Designing a minibinder against a YHS domain-containing protein

The target is a YHS domain-containing protein from Pseudomonadota.

Target sequence: MPSRLRIALVALIVLAASACSTRNVVGDGDDAELMLRGNDPVAYHTVGKPVKGDPAIKTLHDGLTYRFASESNKKIFVAAPERYVPAFGGYCASGAHYALKARIGADTFKIVDGRLYLFGSPRSRRHWELDQAANIKLGEWYWENETKDRPDRLQNWYRYTFRVPHYKTDAELEAEWQRRYGKK

Starting binder sequence: SDYTADDLKDYSKIYNKNYDALEEFLKTKDKENLKKKLEEIKKEIEKLKNPKIKEILEKGTDFVYNRYLQ

In silico complex, binder last:
Amino acid sequence: MPSRLRIALVALIVLAASACSTRNVVGDGDDAELMLRGNDPVAYHTVGKPVKGDPAIKTLHDGLTYRFASESNKKIFVAAPERYVPAFGGYCASGAHYALKARIGADTFKIVDGRLYLFGSPRSRRHWELDQAANIKLGEWYWENETKDRPDRLQNWYRYTFRVPHYKTDAELEAEWQRRYGKK
Amino acid sequence: SDYTADDLKDYSKIYNKNYDALEEFLKTKDKENLKKKLEEIKKEIEKLKNPKIKEILEKGTDFVYNRYLQ
């Protein structure tokens, strides 16, 4: 996108004053702050794929709604919620080490050391994997020291103004991926 | 790389002050307070050693200053 268009788009979002969410939530019916687009947080770990939860099988945790595919999965979550909540508030893990809170769907994921990470696409996931351990560590540092309690749209707008010095474009990351793993 | 882990921590510290100053202004509309805080932030930026971090922070801080105080 042209720089002027991206600046205008970000400024419009901020000016609309809709940047209130600190987690990647959507509204759906009576569930004002629904996590994971309604996917079951336990199923990522036990089935290894995104599974849509039943709107009637749900719980609140830290004020956020989680839905489940079964009462059994709900019981598993309630017994130990911090094992199953996604990293980085359900925002894109590929943005976390850039101090961004990028809203994405909940279908592309990876489990690393028992923790759920989400991505906007398989391309974003494979770019993140280029330096996975460092990206997790730096993303967690920004989460704890900068982003977790801030509205996502204002934080993102400000970090586009104050871009991290280690930022790499999608094209730069794809070129690096092709160098390491591309067909020769 | 042309920055260290300590450079990133220094950047984040000043970024947080800049973010908090603007967030306070958006609530209070107190231009004089914003001006004072951004001027203090500019002095902190001058003390930074890393020229890339310094440049990003200077340009961003000037953008905020011009956007809201000019």

All structures and binding effects here are computed predictions, not measurements.

1. Judged against the starting binder, Y3F with R67L and Y68F is predicted to improve binding. In the binder's third helix, R67 has no steady partner, whereas L67 lies against target M1, R6, L9, V10 and W157. Position 68 shifts from target W157 to V10 and I13, and binder F63 picks up target M1. In the N-terminal loop, F3 keeps target P165 but loses H166. Covering this largely nonpolar patch probably helps, though the substitutions aren't tested separately. This variant becomes the working design.

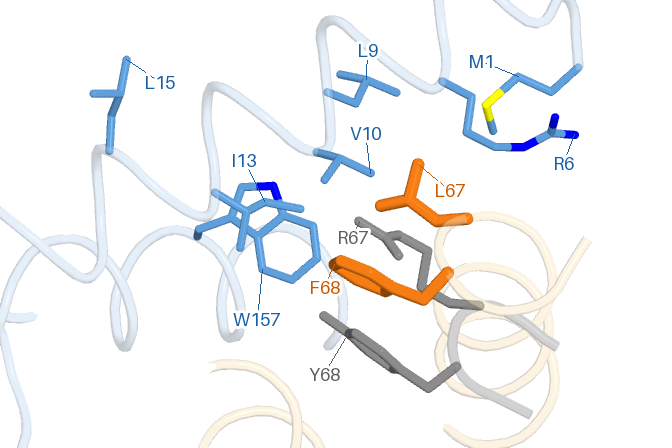
R67L and Y68F near target M1, R6, L9, V10, I13 and W157, with old side chains gray, new ones orange and target residues blue. Throughout, dashed lines are the polar contacts of just the one model drawn; some don't hold up in repeat predictions, and the text doesn't count them.

2. Scoring places L26I with F68H far below the working design. In the first helix, I26 loses leucine's contact with target I13. H68 leaves target V10 and I13 for L12, and binder F63 and L67 both lose target M1. A more polar ring likely suits this greasy surface poorly, but the change at 26 may matter too.

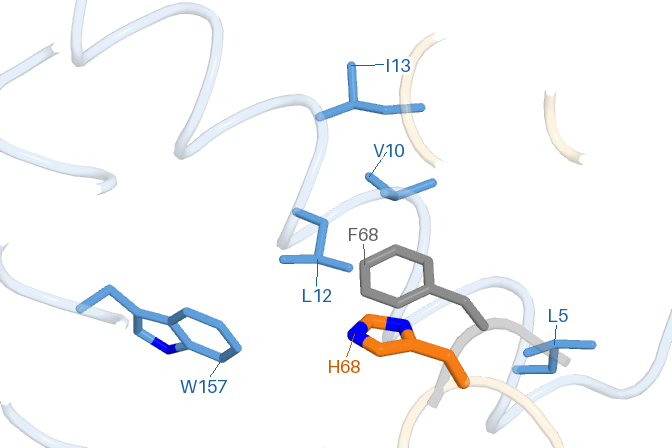
F68H with target L5, V10, L12, I13 and W157.

3. When introduced together, F3V, L8E and N18Q are predicted to impair binding severely. V3 still touches target P165. In the first helix, E8 gives up target L138 but hydrogen bonds to Y142 and H166, while Q18 bonds to target Y158 but loses F162. Binder Y11 and I56 also lose that phenylalanine. The new polar contacts apparently fail to repay the lost nonpolar packing.

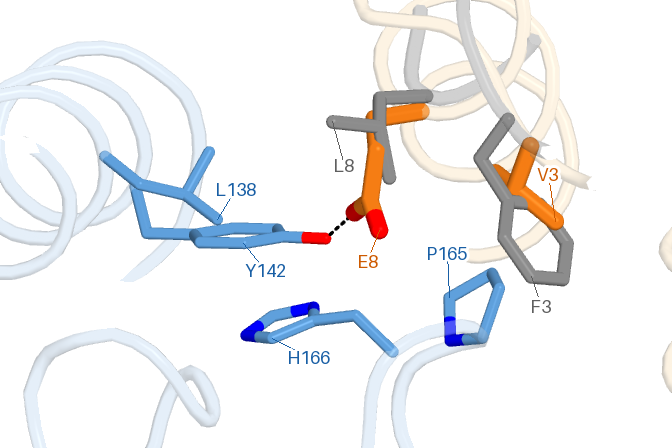
L8E and F3V with target L138, Y142, P165 and H166.

4. Against the working design, N16K with Y19M gives much weaker predicted binding. Both sit in the first helix, where N16 hydrogen bonds to target R150 and the backbone of N145, and Y19 rests on target R150, L154 and Y158. The variant has no reliable modelled pose, so its contacts are unknown. Lysine can't accept a hydrogen bond from arginine and may repel it, while methionine lacks tyrosine's flat face.

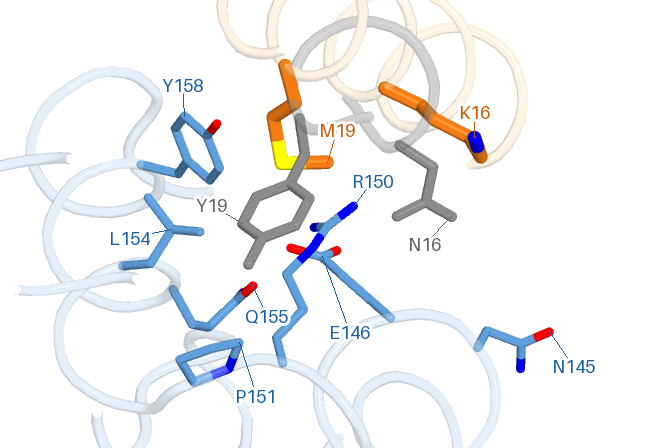
Y19M and N16K with target N145, E146, R150, L154 and Y158.

5. S12K with Y15F scores far below the working design. In the first helix, S12 touches target W141 and hydrogen bonds to E146. Y15 nestles among target E146, Q155, Y158, R159 and F162, bonding to Q155. The new binder can't be placed with confidence. Lysine may be too long for serine's spot, and phenylalanine lacks the bonding hydroxyl, so either could be responsible.

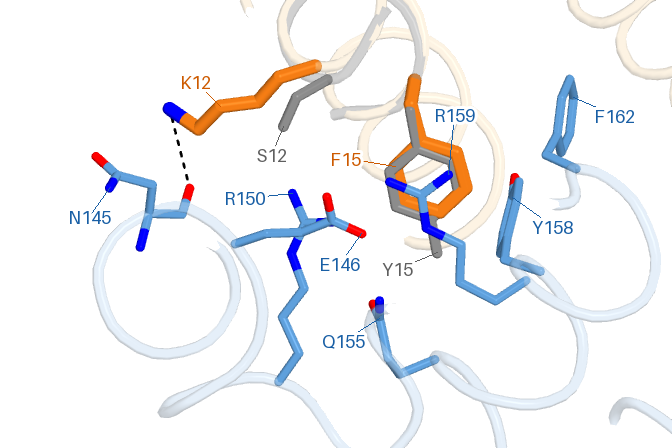
Y15F and S12K with target E146, Q155, Y158, R159 and F162.

6. Introducing F3V, N18M and L67Y sharply impairs predicted binding. V3 retains target P165, but M18 keeps only target F162, losing the hydrogen bond to Y158. Y67 makes no lasting contact with the patch that leucine covers, perhaps because the rigid ring fits badly. Binder D20 also loses its salt bridge to target R150.

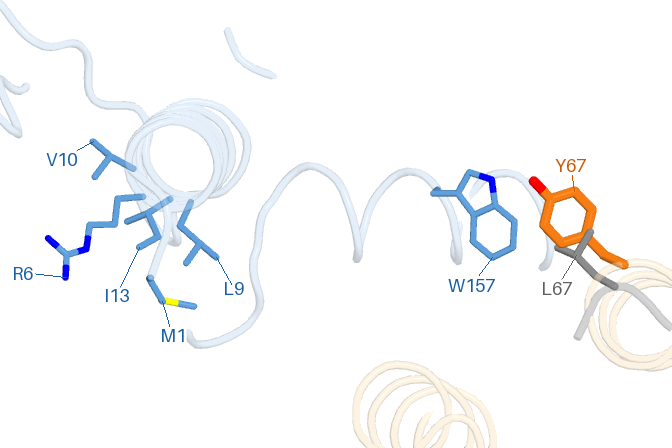
L67Y with target M1, R6, L9, V10, I13 and W157.

7. Compared with the working design, L8V with L34F confers better predicted binding. L8 touches only target L138, whereas the shorter valine also meets W141 and Y142. Position 34, in the second helix, has no steady target contact before or after, and binder K52 loses a hydrogen bond to the backbone of target P165. A snugger fit at 8 is plausible, but an indirect effect of F34 can't be excluded. Both substitutions are carried forward.

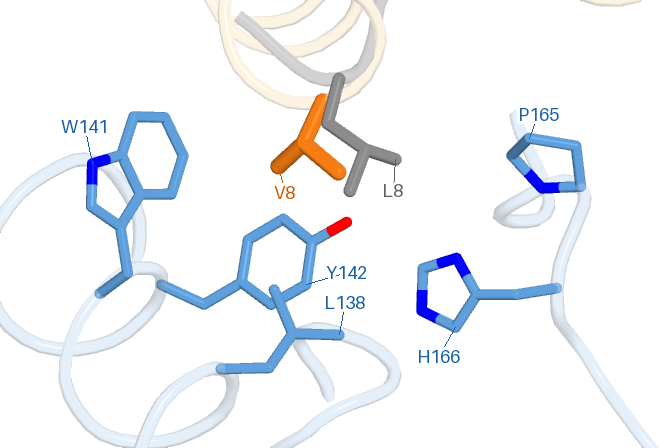
L8V with target L138, W141, Y142, P165 and H166.

8. Scoring puts Y11W with Y19L well below the working design, a large drop. In the first helix, Y11 hydrogen bonds to the backbone of target F162 and R163. Tryptophan touches more of that region, adding R159 and V164, but loses those bonds. L19 keeps target R150, L154 and Y158 while losing Q155. The wider contact at 11 seems not to compensate for the missing hydroxyl, the missing ring at 19, or both.

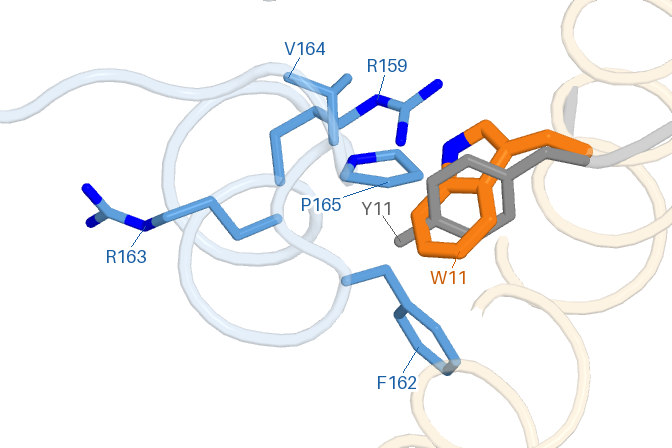
Y11W with target R159, F162, R163, V164 and P165.

9. Together, F3D and Y15P are predicted to impair binding heavily, and no trustworthy pose emerges. Aspartate replaces a ring that lies on target P165 and H166 with a charge. Proline removes Y15's packing and its bond to target Q155, and it can't donate the backbone hydrogen bond a helix needs. Distortion of the first helix is a likely contributor.

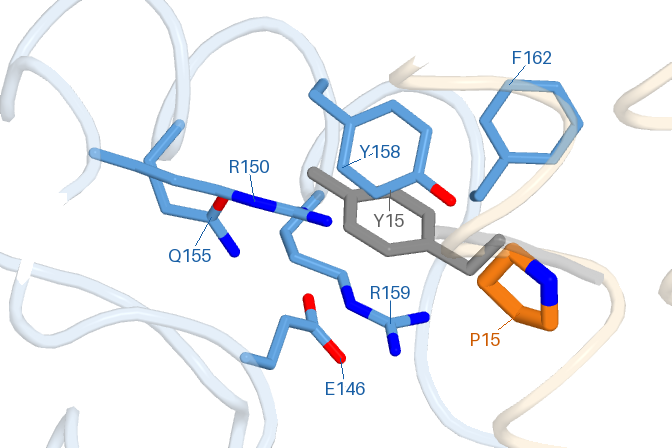
Y15P with target E146, R150, Q155, Y158, R159 and F162.

10. Judged against the working design, L57M with L67E lowers predicted binding. In the third helix, M57 touches target F162 just as leucine does. E67 forms a salt bridge with target R6 but abandons M1, L9 and V10. That suggests a charge pair here is worth less than nonpolar coverage, although M57 may share the cost.

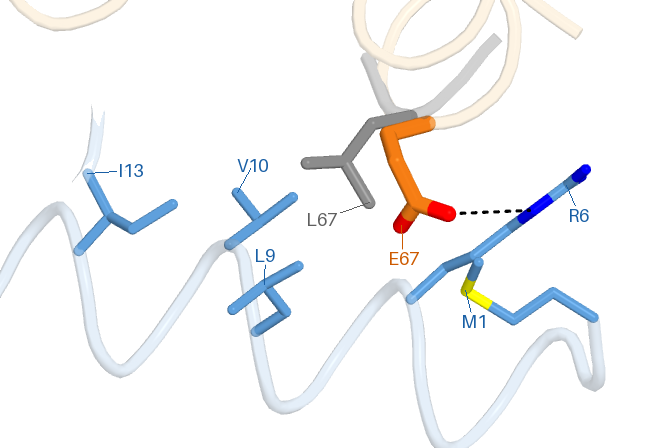
L67E with target M1, R6, L9, V10 and I13.

11. A5E with N18H scores above the working design. Near the start of the first helix, A5 has no steady partner and E5 only grazes target K137. H18 keeps a hydrogen bond to target Y158 and the packing against Y158 and F162. Histidine offers a flat ring along with polar atoms, which may suit these aromatics, but the contacts change too little to explain the gain. Both substitutions join the working design.

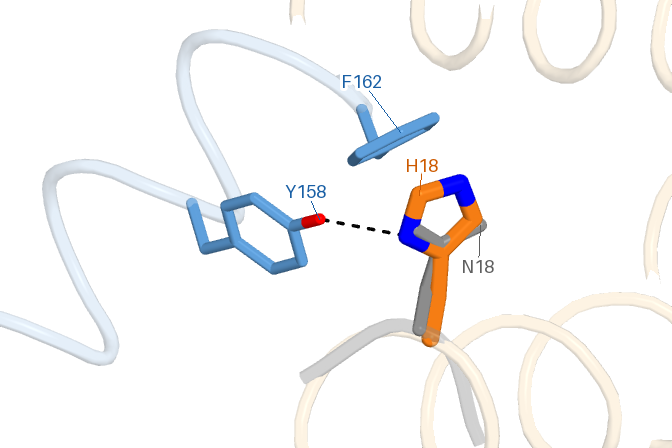
N18H with target Y158 and F162.

12. When added to this binder, D20E, L22W and F68N greatly impair predicted binding. In the first helix, the longer E20 merely brushes target R150 where aspartate forms a salt bridge. W22 contacts the same target W157 and Y158 as leucine, while N68 comes away from target V10 and I13. Keeping the charge at 20 doesn't keep the bridge, and that loss and the uncovered nonpolar patch probably both count.

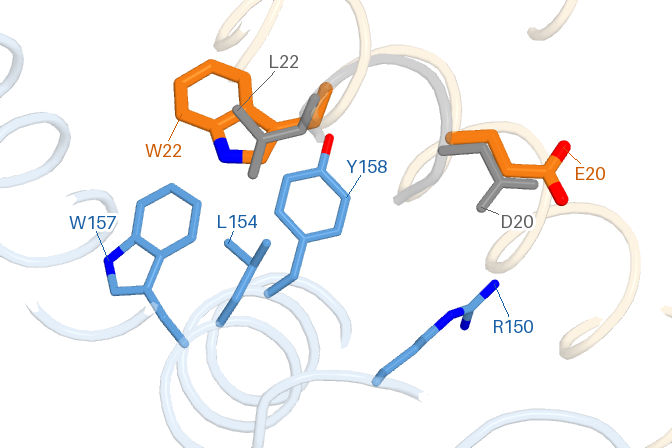
L22W and D20E with target R150, L154, W157 and Y158.

13. Relative to the working design, G60S with F68T diminishes predicted binding. In the third helix, glycine hardly reaches target T161 and F162, while serine hydrogen bonds to the T161 backbone and touches F162. However, T68 loses target V10 and I13, and binder I56 loses target F162. Whatever serine adds seems to be outweighed, though it may itself disturb nearby packing.

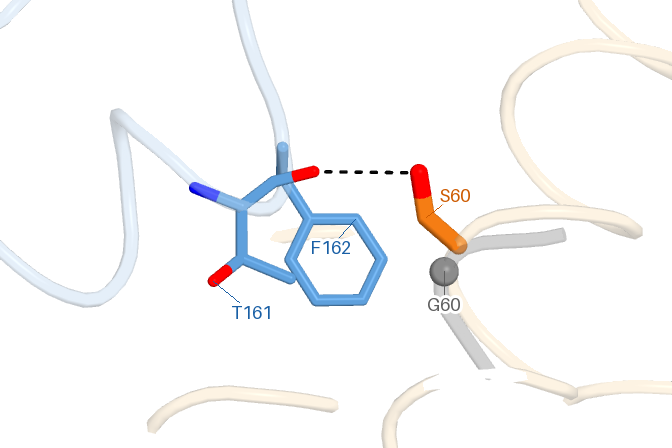
G60S with target T161 and F162.

14. Scoring places Y19W with L57I about level with the working design. W19 keeps target R150, L154 and Y158 and adds P151 and Q155. Meanwhile, I57 makes only glancing contact with target F162, and binder D20 loses its salt bridge to target R150. Gains and losses may cancel, and position 19 appears to tolerate another large aromatic. Neither substitution is kept.

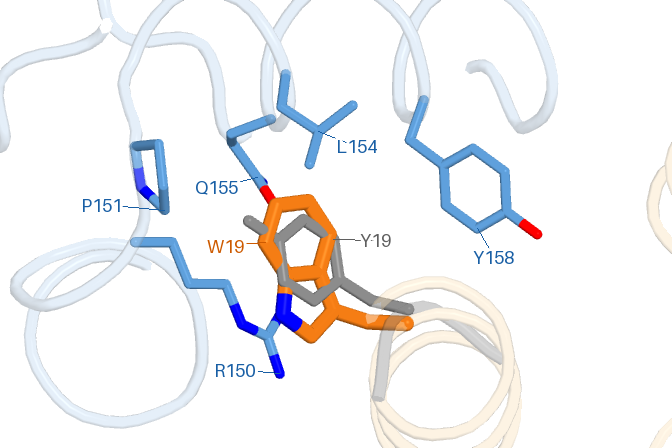
Y19W with target R150, P151, L154, Q155 and Y158.

15. Introducing F3P, H18F and L67I is predicted to weaken binding greatly. P3 stays on target P165. F18 touches target F162 but loses the packing and hydrogen bond with Y158, so a ring alone doesn't reproduce histidine's contacts. I67 retains only target L9 from leucine's broad patch. Isoleucine branches closer to the backbone, which hints that shape matters here as well as hydrophobicity.

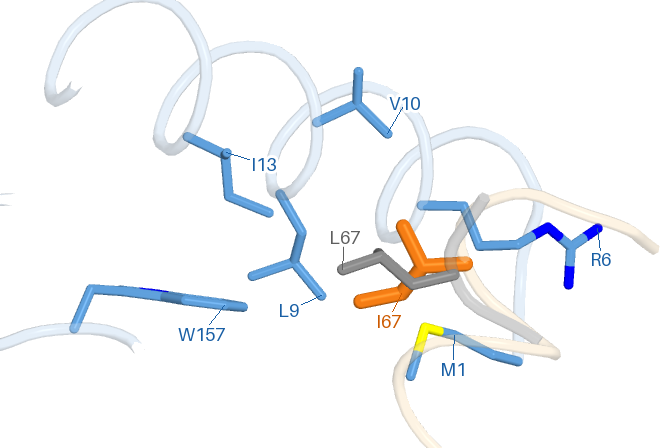
L67I with target M1, R6, L9, V10, I13 and W157.

16. Against the working design, Y11R, Y19T and L57M confer far poorer predicted binding. R11 keeps a hydrogen bond to the backbone of target R163, but loses F162 and brings its positive charge near R159. T19 bonds to target R150 while losing L154, and M57 scarcely reaches target F162. Charge repulsion and thinner packing are both reasonable explanations.

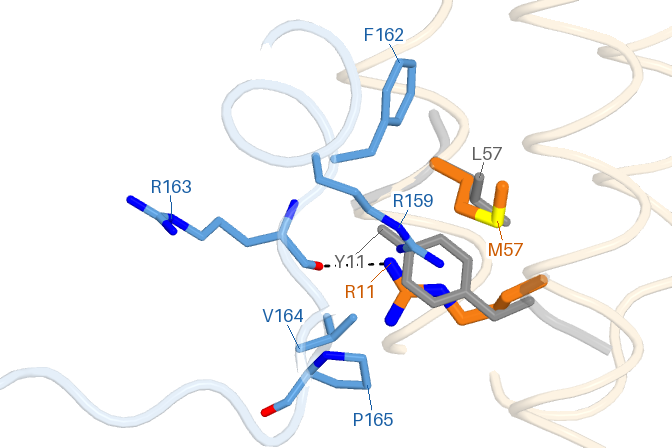
Y11R and L57M with target R159, F162, R163, V164 and P165.

17. S12R with F68L scores far below the working design. R12 lies against target W141 and Y142 without serine's hydrogen bond to E146, despite carrying the opposite charge to that glutamate. Nearby, binder V8 loses target Y142 and binder K9 loses target W141, which suggests crowding. L68 holds target V10 but not I13, so it covers less than phenylalanine.

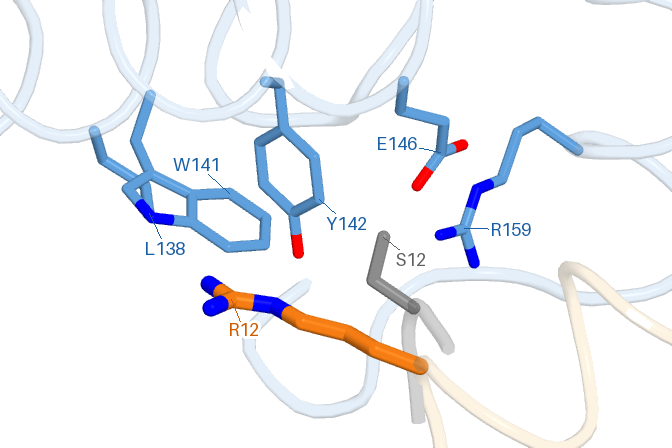
S12R with target L138, W141, Y142, E146 and R159.

18. In this binder, F3K with Y19R strongly impairs predicted binding. K3 lets go of target P165. R19 loses target L154 and sits close to the like-charged R150. Binder E23 gains a salt bridge to that target arginine, but the bonds from binder S12 to target E146 and from binder Y15 to target Q155 disappear. Repulsion and lost packing probably outweigh the new bridge.

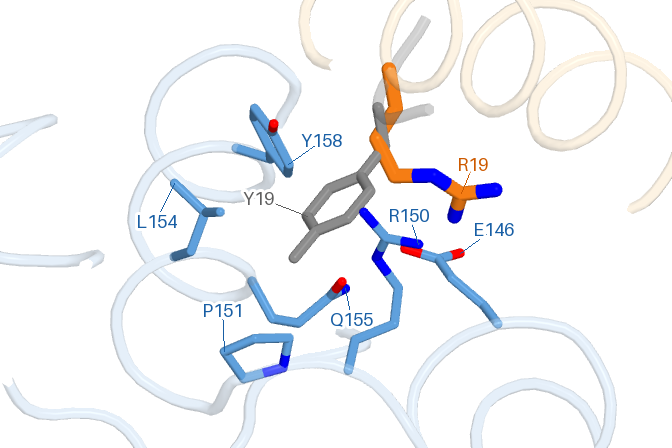
Y19R with target E146, R150, P151, L154, Q155 and Y158.

The best design overall is variant 11, which carries Y3F, A5E, L8V, N18H, L34F, R67L and Y68F. It is predicted to bind far better than the starting binder, and its interface is modelled with confidence.

Final binder sequence: SDFTEDDVKDYSKIYNKHYDALEEFLKTKDKENFKKKLEEIKKEIEKLKNPKIKEILEKGTDFVYNLFLQ

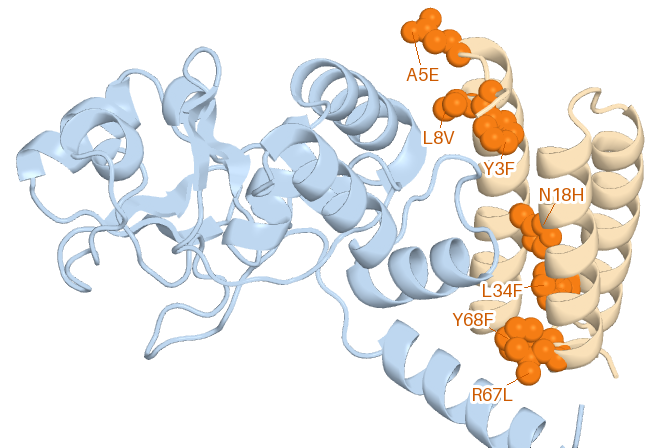
The final complex, with the target pale blue, the binder pale orange and side chains that differ from the start as orange spheres.

So what does this target want? With the caveat that every variant changes several positions, the predictions favor a first helix that combines aromatic packing with well-placed hydrogen bonds. Binder Y11 bonds to the backbone of target F162 and R163, Y15 to target Q155, and H18 to target Y158. Position 19 seems to need a large aromatic, tyrosine or possibly tryptophan, over target R150, L154 and Y158. Short polar side chains suit the remaining bonds, with binder S12 at target E146, and binder N16 and D20 at target R150.

Elsewhere the predictions favor nonpolar residues of the right shape. Binder L67 and F68 cover the target's N-terminal patch around L9, V10 and I13. Binder F3 rests on target P165, V8 on target Y142, and L22 on target W157 and Y158, while I56, L57 and V64 gather around target F162.

The predictions argue against positive charges near target R150 and R159, long side chains at binder position 12, proline within the first helix, and polar replacements at 67 and 68. Variants that gain a hydrogen bond or salt bridge while shedding nonpolar packing repeatedly come out with weaker predicted binding.